# Editing a minibinder against methylmalonyl-CoA mutase

The surface this binder covered on bacterial methylmalonyl-CoA mutase combined a largely hydrophobic helical patch with neighboring loops that offered exposed backbone and a few charged side chains. The 88-residue minibinder lay across it mainly through its third helix. All structures and outcomes here came from prediction rather than measurement.

Target sequence: MPKRQQRIIMAKMGLDSHDNGLRIVSKWLADSGYEVIYAGVYNSAERILQMTIEEGADAIGLSFLGGEHLHYTGKLLEMLRTHDLGHVKFFAGGIIPPADVVALKDMGVDAVFTPGAQRREILSVIGKCLGVSEDSVHEK

Starting binder: MEKISLMELLYRVKKYVDNGEIEEAYKLYEEHYDKIVEQLGDEADELIFKLDNLVEAKGYPKIFKETLDETIELARELFEEGKIKNVR

Predicted starting complex, target first:
């Protein structure tokens, strides 16, 4: 079958309203050829699961502010597993203490982006996880 | 509320951080963050990303200090290359 455009849900969890970083990464992904489903802010795990099912998403990118990243990630990963969506790639970003980066990866998160991550790094890692060459920009 | 430029803001925040006055650094940065981001254009996406990470790093002093230094370096580079203006 021909390779189709990858579909990524981009969301910020909890009650935080800061969304400039989420909007910027979403723009970078859209410019790179992904279909971005922008869920915005104020998301729950249940809402993200419903969107994943309804949209047939290939990946979920979550932004976190302050110390609830392990809880939301654990909850959502379990929900994905129980709905036969364990193939969906999971990306986490935001203010994540270094010790928790390892914990997130151990839970099954495919990539964790720290505040030091740059545009090229973010796009390269996501592309590798979804099977898209980082050199695809040159081929356009 | 006083108006300060992007670089003036970042250097004043840095001065507070270097003096061990992290709560004053947070306060000053939060006071001006929204206005500065509003003044930046589309070509400043990487800088806006850093500025957003920095405002979100309140309460995480090590992350805040590291992100601030990276933000200053990026802003300086973009300003010196003429890719941004020192917005107020």
């Amino acid at each position: 079958m021909p390779k189709r455009q990858q579909r990524i849900i981009m969301a910020k969890m909890g009650l935080d309203s800061h969304d400039n970083g989420l909007r910027i990464v979403s723009k970078w992904l859209a410019d790179s050829g992904y279909e971005v489903i922008y869920a915005g802010v104020y998301n729950s795990a249940e809402r993200i699961l419903q969107m994943t099912i309804e949209e047939g998403a290939d990946a979920i990118g979550l932004s976190f502010l302050g110390g609830e990243h392990l809880h939301y990630t654990g909850k959502l990963l379990e929900m994905l597993r129980t709905h036969d969506l364990g193939h969906v790639k999971f990306f986490a970003g935001g203010i994540i203490p270094p010790a928790d980066v390892v914990a997130l990866k151990d839970m099954g998160v495919d990539a964790v982006f720290t505040p030091g991550a740059q545009r090229r790094e973010i796009l390269s890692v996501i592309g590798k996880c979804l099977g898209v060459s980082e050199d695809s920009v040159h081929e356009k | 509320m006083e108006k300060i430029s992007l670089m003036e803001l970042l250097y004043r925040v840095k001065k507070y951080v270097d003096n061990g006055e992290i709560e004053e650094a947070y306060k000053l940065y939060e006071e001006h963050y929204d206005k500065i981001v509003e003044q930046l254009g589309d070509e400043a996406d990487e800088l806006i990303f850093k500025l957003d990470n920095l405002v979100e790093a309140k309460g995480y002093p090590k992350i805040f200090k590291e992100t601030l230094d990276e933000t200053i370096e990026l802003a300086r580079e973009l300003f010196e290359e003429g890719k941004i203006k020192n917005v107020r």

Each mutant was built on, and compared with, the best design so far, called the template. Target residues are labeled as such, and all others belong to the binder.

## Mutant 1

As a variant of the template, Asp45→Glu + Asn53→Gln + Glu70→Tyr was predicted to be a far weaker binder. On helix 3, Asp45 had rested against target Ile24 and Trp28 and formed a salt bridge with target Lys27, while Asn53 had hydrogen-bonded to the backbone of target Pro115. Glu70, on helix 4, had only grazed the target. Lengthening two polar side chains may have misplaced their tips, but the mutant could not be positioned reliably enough to tell.

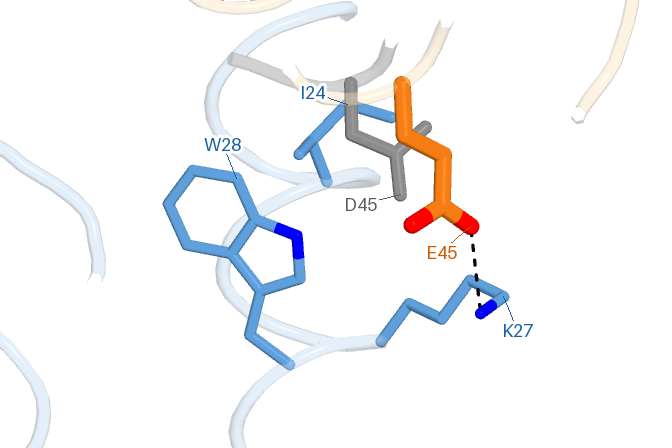
Asp45→Glu, with the old side chain in gray, the new one in orange, and target Ile24, Lys27 and Trp28 in blue. Here and below, any dashes link polar atoms that lie close in one sampled model; only those that persist from model to model count as bonds in the text.

## Mutant 2

The computed result for Asp45→Tyr + Glu56→Thr + Tyr60→Ile was much weaker binding. Glu56 had paired with target Lys12 and touched target His18 and Ile95. Tyr60, in the loop after helix 3, had covered target Gly66 and Ile95 and hydrogen-bonded to the backbone of target Gly67. With both ends of the interface altered, no dependable binding mode emerged, and no single edit could be blamed.

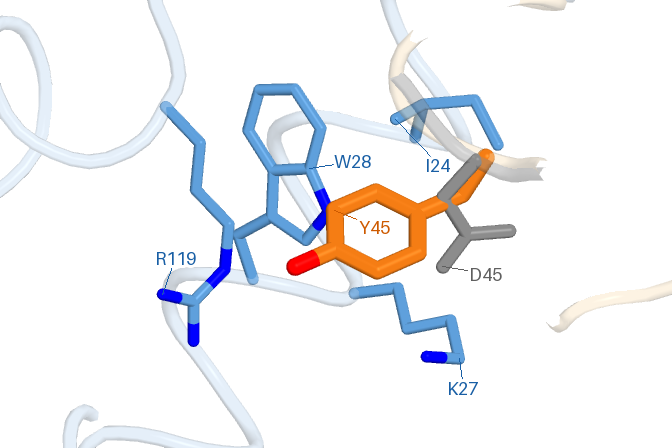
Asp45→Tyr, laid onto the template's pose, near target Ile24, Lys27, Trp28 and Arg119.

## Mutant 3

The prediction suggested that Asp45→Pro + Asp52→Asn might well bind less tightly than the template. Pro45 still touched target Ile24 but lost target Trp28 and the salt bridge. Asn52 stayed against target Asn20 but gave up the packing and backbone hydrogen bond that Asp52 had made with target Gly21. A few new contacts elsewhere apparently did not make up for removing two carboxylates that each had a partner.

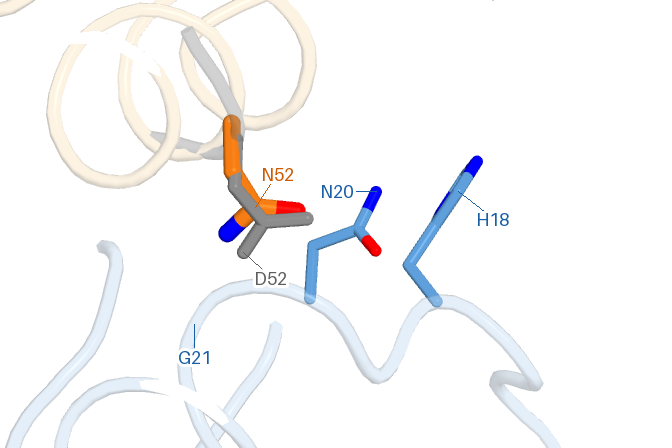
Asp52→Asn beside target His18, Asn20 and Gly21.

## Mutant 4

Asp45→Ser + Ile48→Glu + Glu56→Leu was modelled as about as effective a binder as the template, which stayed in place. Ser45 hydrogen-bonded to target Trp28, Glu48 touched target Ile24 as isoleucine had, and Leu56 retained the packing on target His18 and Ile95. Both salt bridges and three hydrogen bonds elsewhere disappeared, though Glu46 gained one to the backbone of target Arg119. Removing the negative charge at 56, close to target Asp16, may have offset some losses.

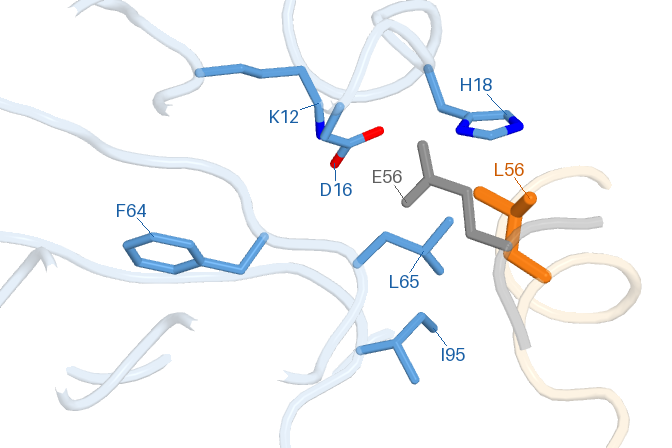
Glu56→Leu among target Lys12, Asp16, His18 and Ile95.

## Mutant 5

For Phe49→Leu, computed binding was essentially unaltered, and the edit was not kept. Phe49, midway along helix 3, had occupied a hydrophobic patch made by target Gly21, Val25, Trp28 and Ile122. Leucine reached all but the last, suggesting that a smaller nonpolar side chain could do most of the ring's work.

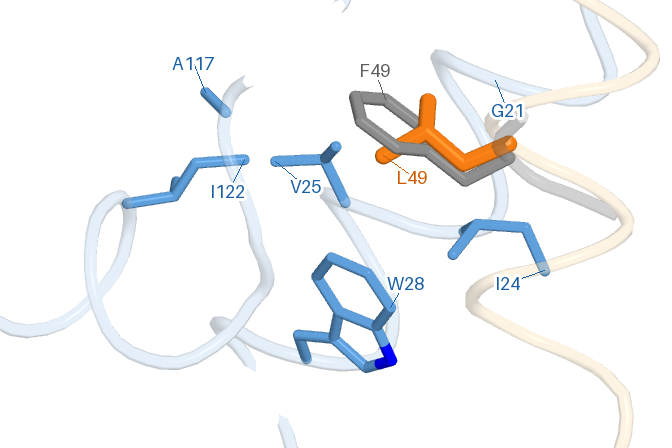
Phe49→Leu with target Gly21, Val25, Trp28 and Ile122.

## Mutant 6

Taken alone, Glu56→Trp was expected to bind less tightly than the template. The indole lay against target His18 and Leu65, but the salt bridge to target Lys12 and the contact with target Ile95 were gone. Lys50 also lost its hydrogen bond to the backbone of target Pro115, hinting that the bulky ring had shifted the helix.

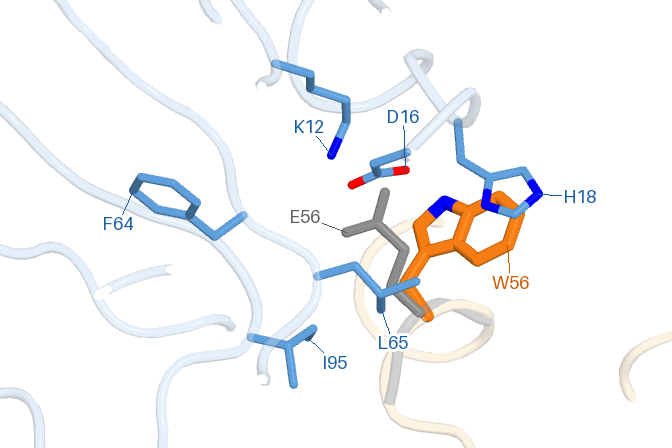
Glu56→Trp near target Lys12, His18, Leu65 and Ile95.

## Mutant 7

Tyr33→Phe + Glu46→Arg + Lys50→Glu made a far weaker predicted binder, with no trustworthy placement on the target. Phenylalanine lacked the hydroxyl through which Tyr33, on helix 2, had bonded to target Asn20. Glu46 had lain against target Trp28 and Arg119, so arginine there may have met charge repulsion. The second charge reversal replaced the lysine that had bonded to the backbone of target Pro115. Any of these could have contributed.

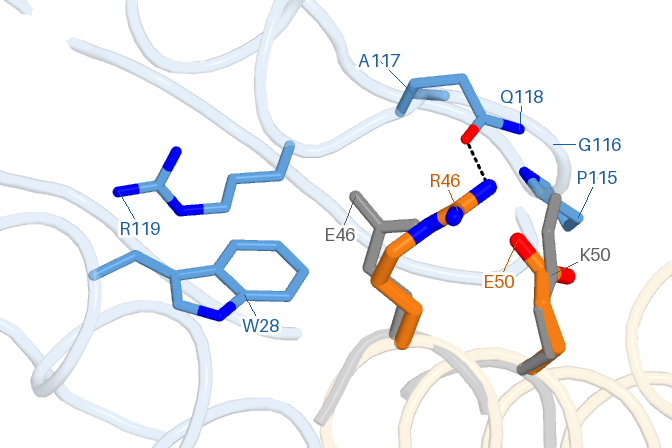
Glu46→Arg + Lys50→Glu beside target Trp28 and the target loop from Pro115 to Arg119.

## Mutant 8

Much weaker binding was computed for Asp45→His + Ala57→Glu + Glu70→Asp. Histidine removed the acidic partner of target Lys27, and glutamate put a charge where Ala57 had just brushed the nonpolar target Ile95. Position 70 had been peripheral. Either of the first two edits was a plausible cause, but the complex was too uncertain to show new contacts.

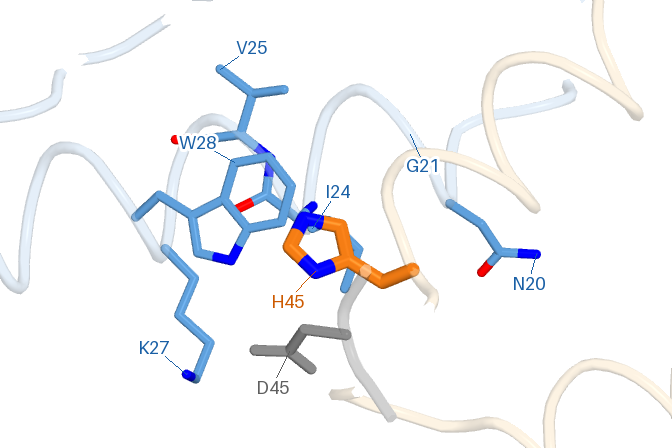
Asp45→His, laid onto the template's pose, with target Ile24, Lys27 and Trp28.

## Mutant 9

By prediction, Phe49→Tyr + Glu56→Gln + Tyr60→Phe bound more tightly, and it became the template. Tyr49 kept the same hydrophobic neighbors. Gln56 replaced the salt bridge to target Lys12 with a hydrogen bond and still touched target His18 and Ile95, now without a like charge beside target Asp16. Phe60 lost the bond to target Gly67 but added target Pro97 to its packing. Relief of repulsion was a reasonable explanation, although the three edits were not separated.

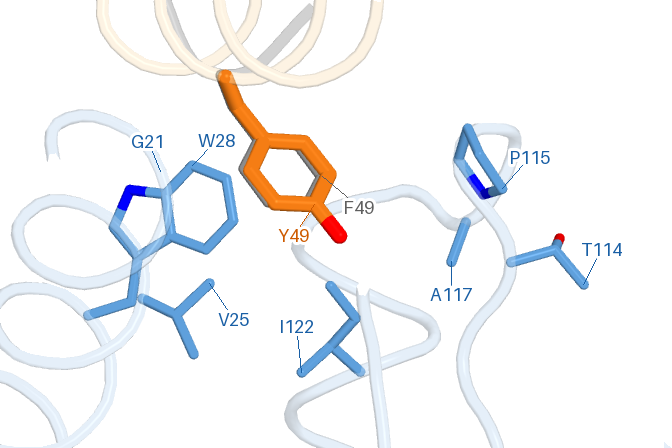
Phe49→Tyr among target Gly21, Val25, Trp28, Thr114 and Ile122.

## Mutant 10

As a variant of the new template, Ala57→Arg + Phe60→Ile was predicted to be a much poorer binder. The Phe60 ring had spread over target Gly66, Ile95 and Pro97, a surface that branched isoleucine might cover badly. Arginine may also have crowded target Ile95. Without a credible bound arrangement, both ideas remained inferences.

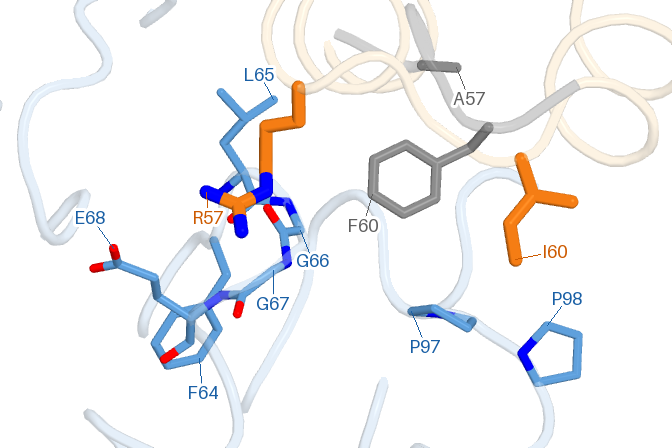
Ala57→Arg + Phe60→Ile, laid onto the template's pose, near target Leu65, Gly66, Gly67 and Pro97.

## Mutant 11

The computation for Glu46→Met gave tighter binding, and the edit was carried forward. Glutamate had touched target Trp28 and Arg119, whereas methionine touched target Trp28 and Gln118. A flexible nonpolar chain probably suited the indole better than a carboxylate did. Tyr49 also gained a hydrogen bond to the backbone of target Thr114. The improvement came even though Asp45 lost its salt bridge to target Lys27 and Asn53 its hydrogen bond to target Pro115.

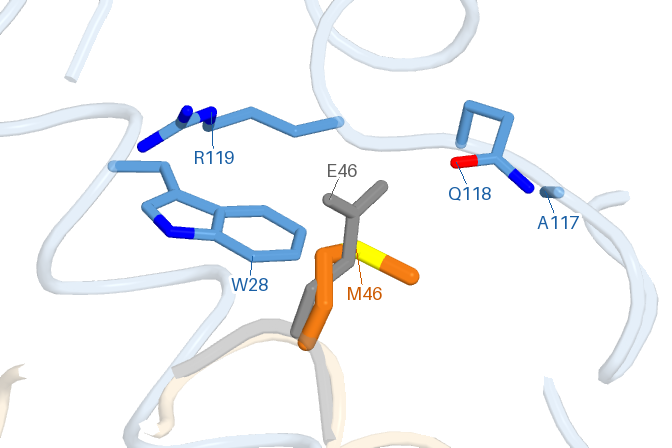
Glu46→Met beside target Trp28, Ala117, Gln118 and Arg119.

## Mutant 12

Val37→Ile + Glu70→Leu was expected to bind more tightly than the template, and replaced it. Both positions sat at the rim: residue 37, on helix 2, skimmed target Asn20 before and after, and Leu70 scarcely reached target Gly116. Elsewhere, Ile48 picked up target Asn20 while Tyr49 lost target Trp28. These small changes did not clearly explain the gain.

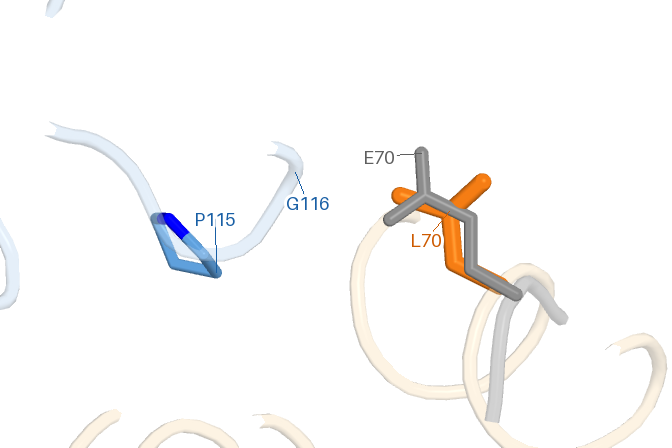
Glu70→Leu near target Pro115 and Gly116.

## Mutant 13

Ile37→Thr + Gln56→Ser was modelled as a far weaker binder than the template. Thr37 made a new hydrogen bond to target Asn20, and Ser56 made one to target Asp16. However, serine no longer reached target Lys12 or His18. The added polar contacts may have been worth less than glutamine's reach and packing, since each new hydrogen bond has to displace one to water.

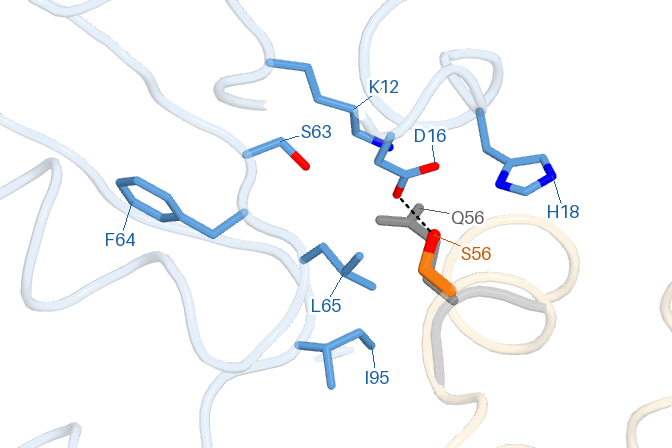
Gln56→Ser among target Lys12, Asp16, His18 and Ile95.

## Mutant 14

Computed binding for Asp45→Glu was far weaker. In this template, Asp45 nestled against target Ile24 and Trp28 and hydrogen-bonded to the latter, while the mutant had no convincing binding mode. Because the edit kept the charge and added only a methylene, side-chain length or geometry seemed to be the problem. The same edit might therefore have contributed to the result for mutant 1.

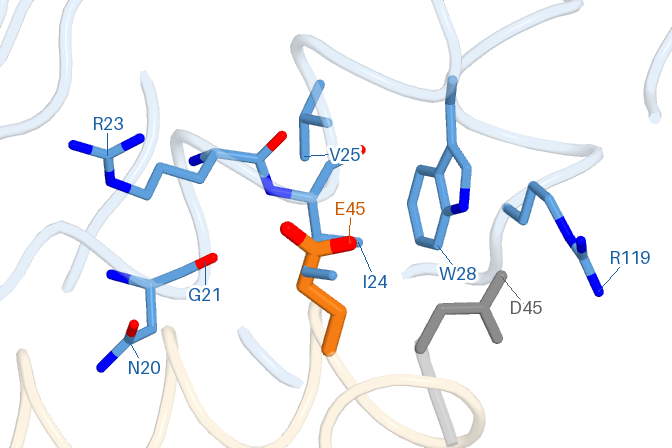
Asp45→Glu, laid onto the template's pose, near target Ile24, Val25 and Trp28.

## Mutant 15

The prediction indicated that Lys50→Arg + Asp52→Asn + Phe60→Tyr might well bind much less tightly. Arg50 lost lysine's hydrogen bond to the backbone of target Pro115 and hardly met that loop. Asn52 lost target His18 and, as in mutant 3, the backbone bond to target Gly21, consistent with an amide being a poorer acceptor than a carboxylate. Tyr60 exchanged target Gly66 for target Pro97, and Tyr49 lost its bond to target Thr114. The cost could not be divided among the edits.

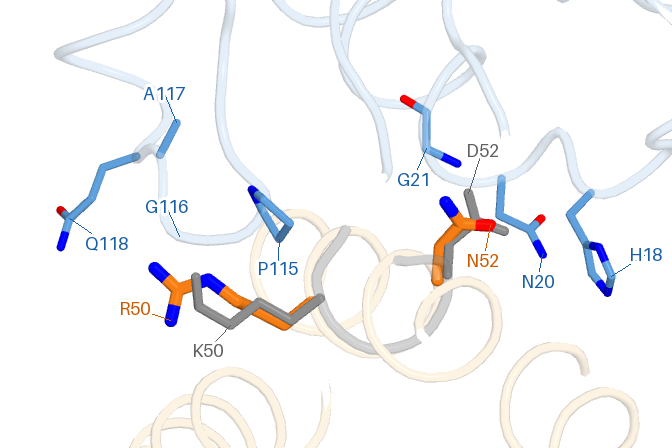
Lys50→Arg + Asp52→Asn with target His18, Asn20, Gly21 and Pro115.

## Mutant 16

As a variant of the template, Val55→Tyr was a far weaker predicted binder. Val55, late in helix 3, had leaned on target His18, and tyrosine kept that contact while adding a hydrogen bond to it. Ile48 lost target Asn20, and Tyr49 regained target Trp28. The contacts did not account for so large a drop, although the ring may have been awkward to accommodate.

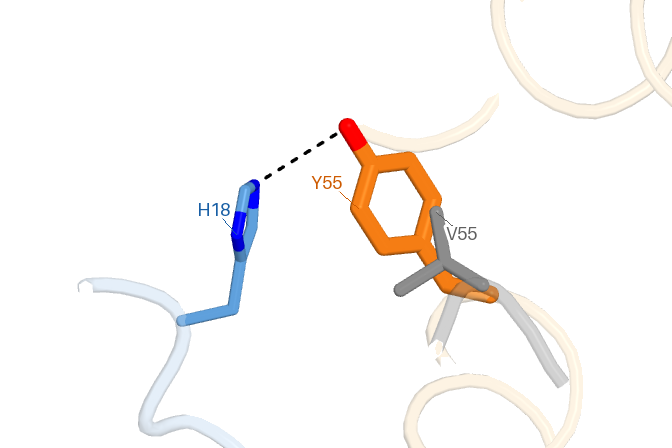
Val55→Tyr beside target His18.

## Mutant 17

For Asp52→Thr + Gln56→Tyr, the computed outcome was much weaker binding. The edits replaced the side chains that had hydrogen-bonded to target Gly21 and Lys12, both of which had also touched target His18. No reliable complex resulted. Threonine's lack of charge, its modest helix propensity and tyrosine's bulk were all possible causes.

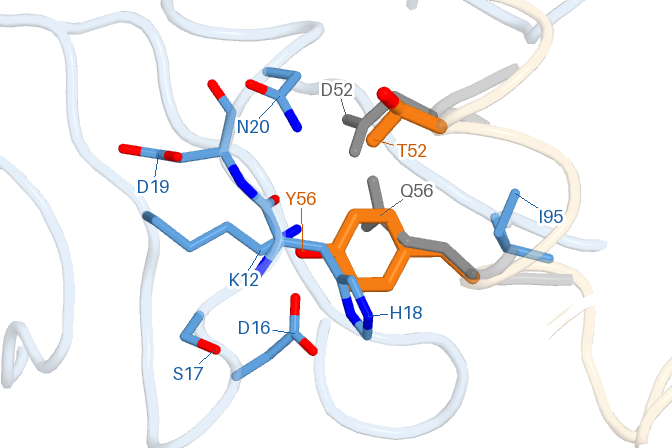
Asp52→Thr + Gln56→Tyr, laid onto the template's pose, near target Lys12, His18, Asn20 and Ile95.

## Mutant 18

Taken alone, Gln56→Arg was expected to bind far less tightly than the template. Glutamine had fitted against target His18 and Ile95 while bonding to target Lys12, but the arginine mutant could not be placed with confidence. Although target Asp16 offered an opposite charge, a long cation may have been both crowded and repelled by target Lys12.

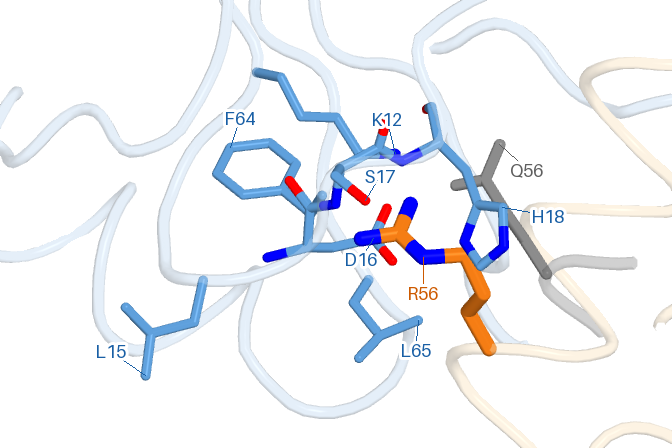
Gln56→Arg, laid onto the template's pose, among target Lys12, Asp16, His18 and Leu65.

## Mutant 19

Gln56→Arg + Ala57→Phe was predicted to be a much weaker binder than the template. Ala57 had been in direct contact with target Ile95, and the mutant's own contacts were too uncertain to read. Arginine alone had already caused a large drop, so this showed only that a bigger hydrophobic neighbor did not rescue it.

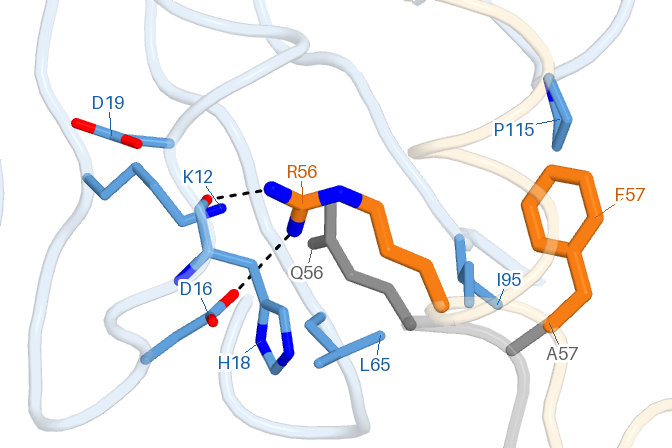
Gln56→Arg + Ala57→Phe near target Lys12, Asp16, His18, Ile95 and Pro115.

## The best design and what the target favored

Mutant 12 was the best overall, with a confidently modelled interface and far better predicted binding than the start. It carried Val37→Ile + Glu46→Met + Phe49→Tyr + Glu56→Gln + Tyr60→Phe + Glu70→Leu.

Final binder: MEKISLMELLYRVKKYVDNGEIEEAYKLYEEHYDKIIEQLGDEADMLIYKLDNLVQAKGFPKIFKETLDLTIELARELFEEGKIKNVR

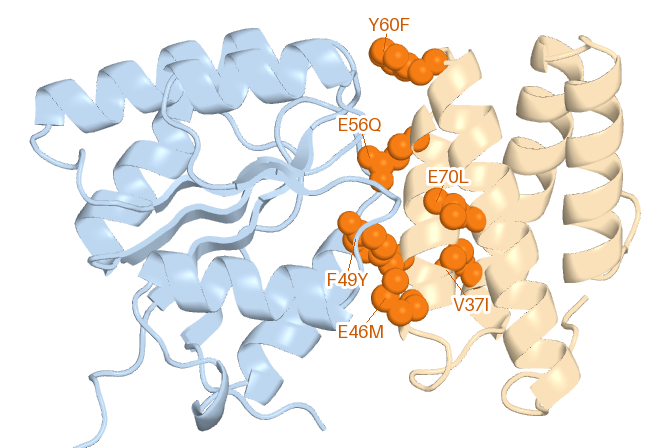
The final complex, with the target in pale blue, the binder in pale orange, and side chains that differ from the start as orange spheres.

The predictions favored an interface carried by helix 3, with nonpolar packing around a few well-placed hydrogen bonds. Methionine suited position 46, against target Trp28. Position 49 suited a sizeable, mostly hydrophobic side chain near target Val25 and Ile122, and tyrosine there could also bond to the backbone of target Thr114. At the other end, Ala57, an aromatic ring at 60 and Ile63 gathered around target Ile95.

Among polar positions, the favored design kept a short aspartate at 45, with Tyr33 bonding to target Asn20, Lys50 to the backbone of target Pro115, and Asp52 to the backbone of target Gly21. Position 56, near the opposite charges of target Lys12 and Asp16, appeared best served by a medium-length neutral side chain such as glutamine.

The clearest things to avoid, each predicted to weaken binding on its own, were glutamate at 45, tyrosine at 55, and tryptophan or arginine at 56. Replacing Asp52, enlarging Ala57, shortening residue 56 and putting isoleucine at 60 were also disfavored, though only ever in combination with other edits. Overall, the predictions favored side chains whose size and charge fitted their site over those that merely added a hydrogen bond.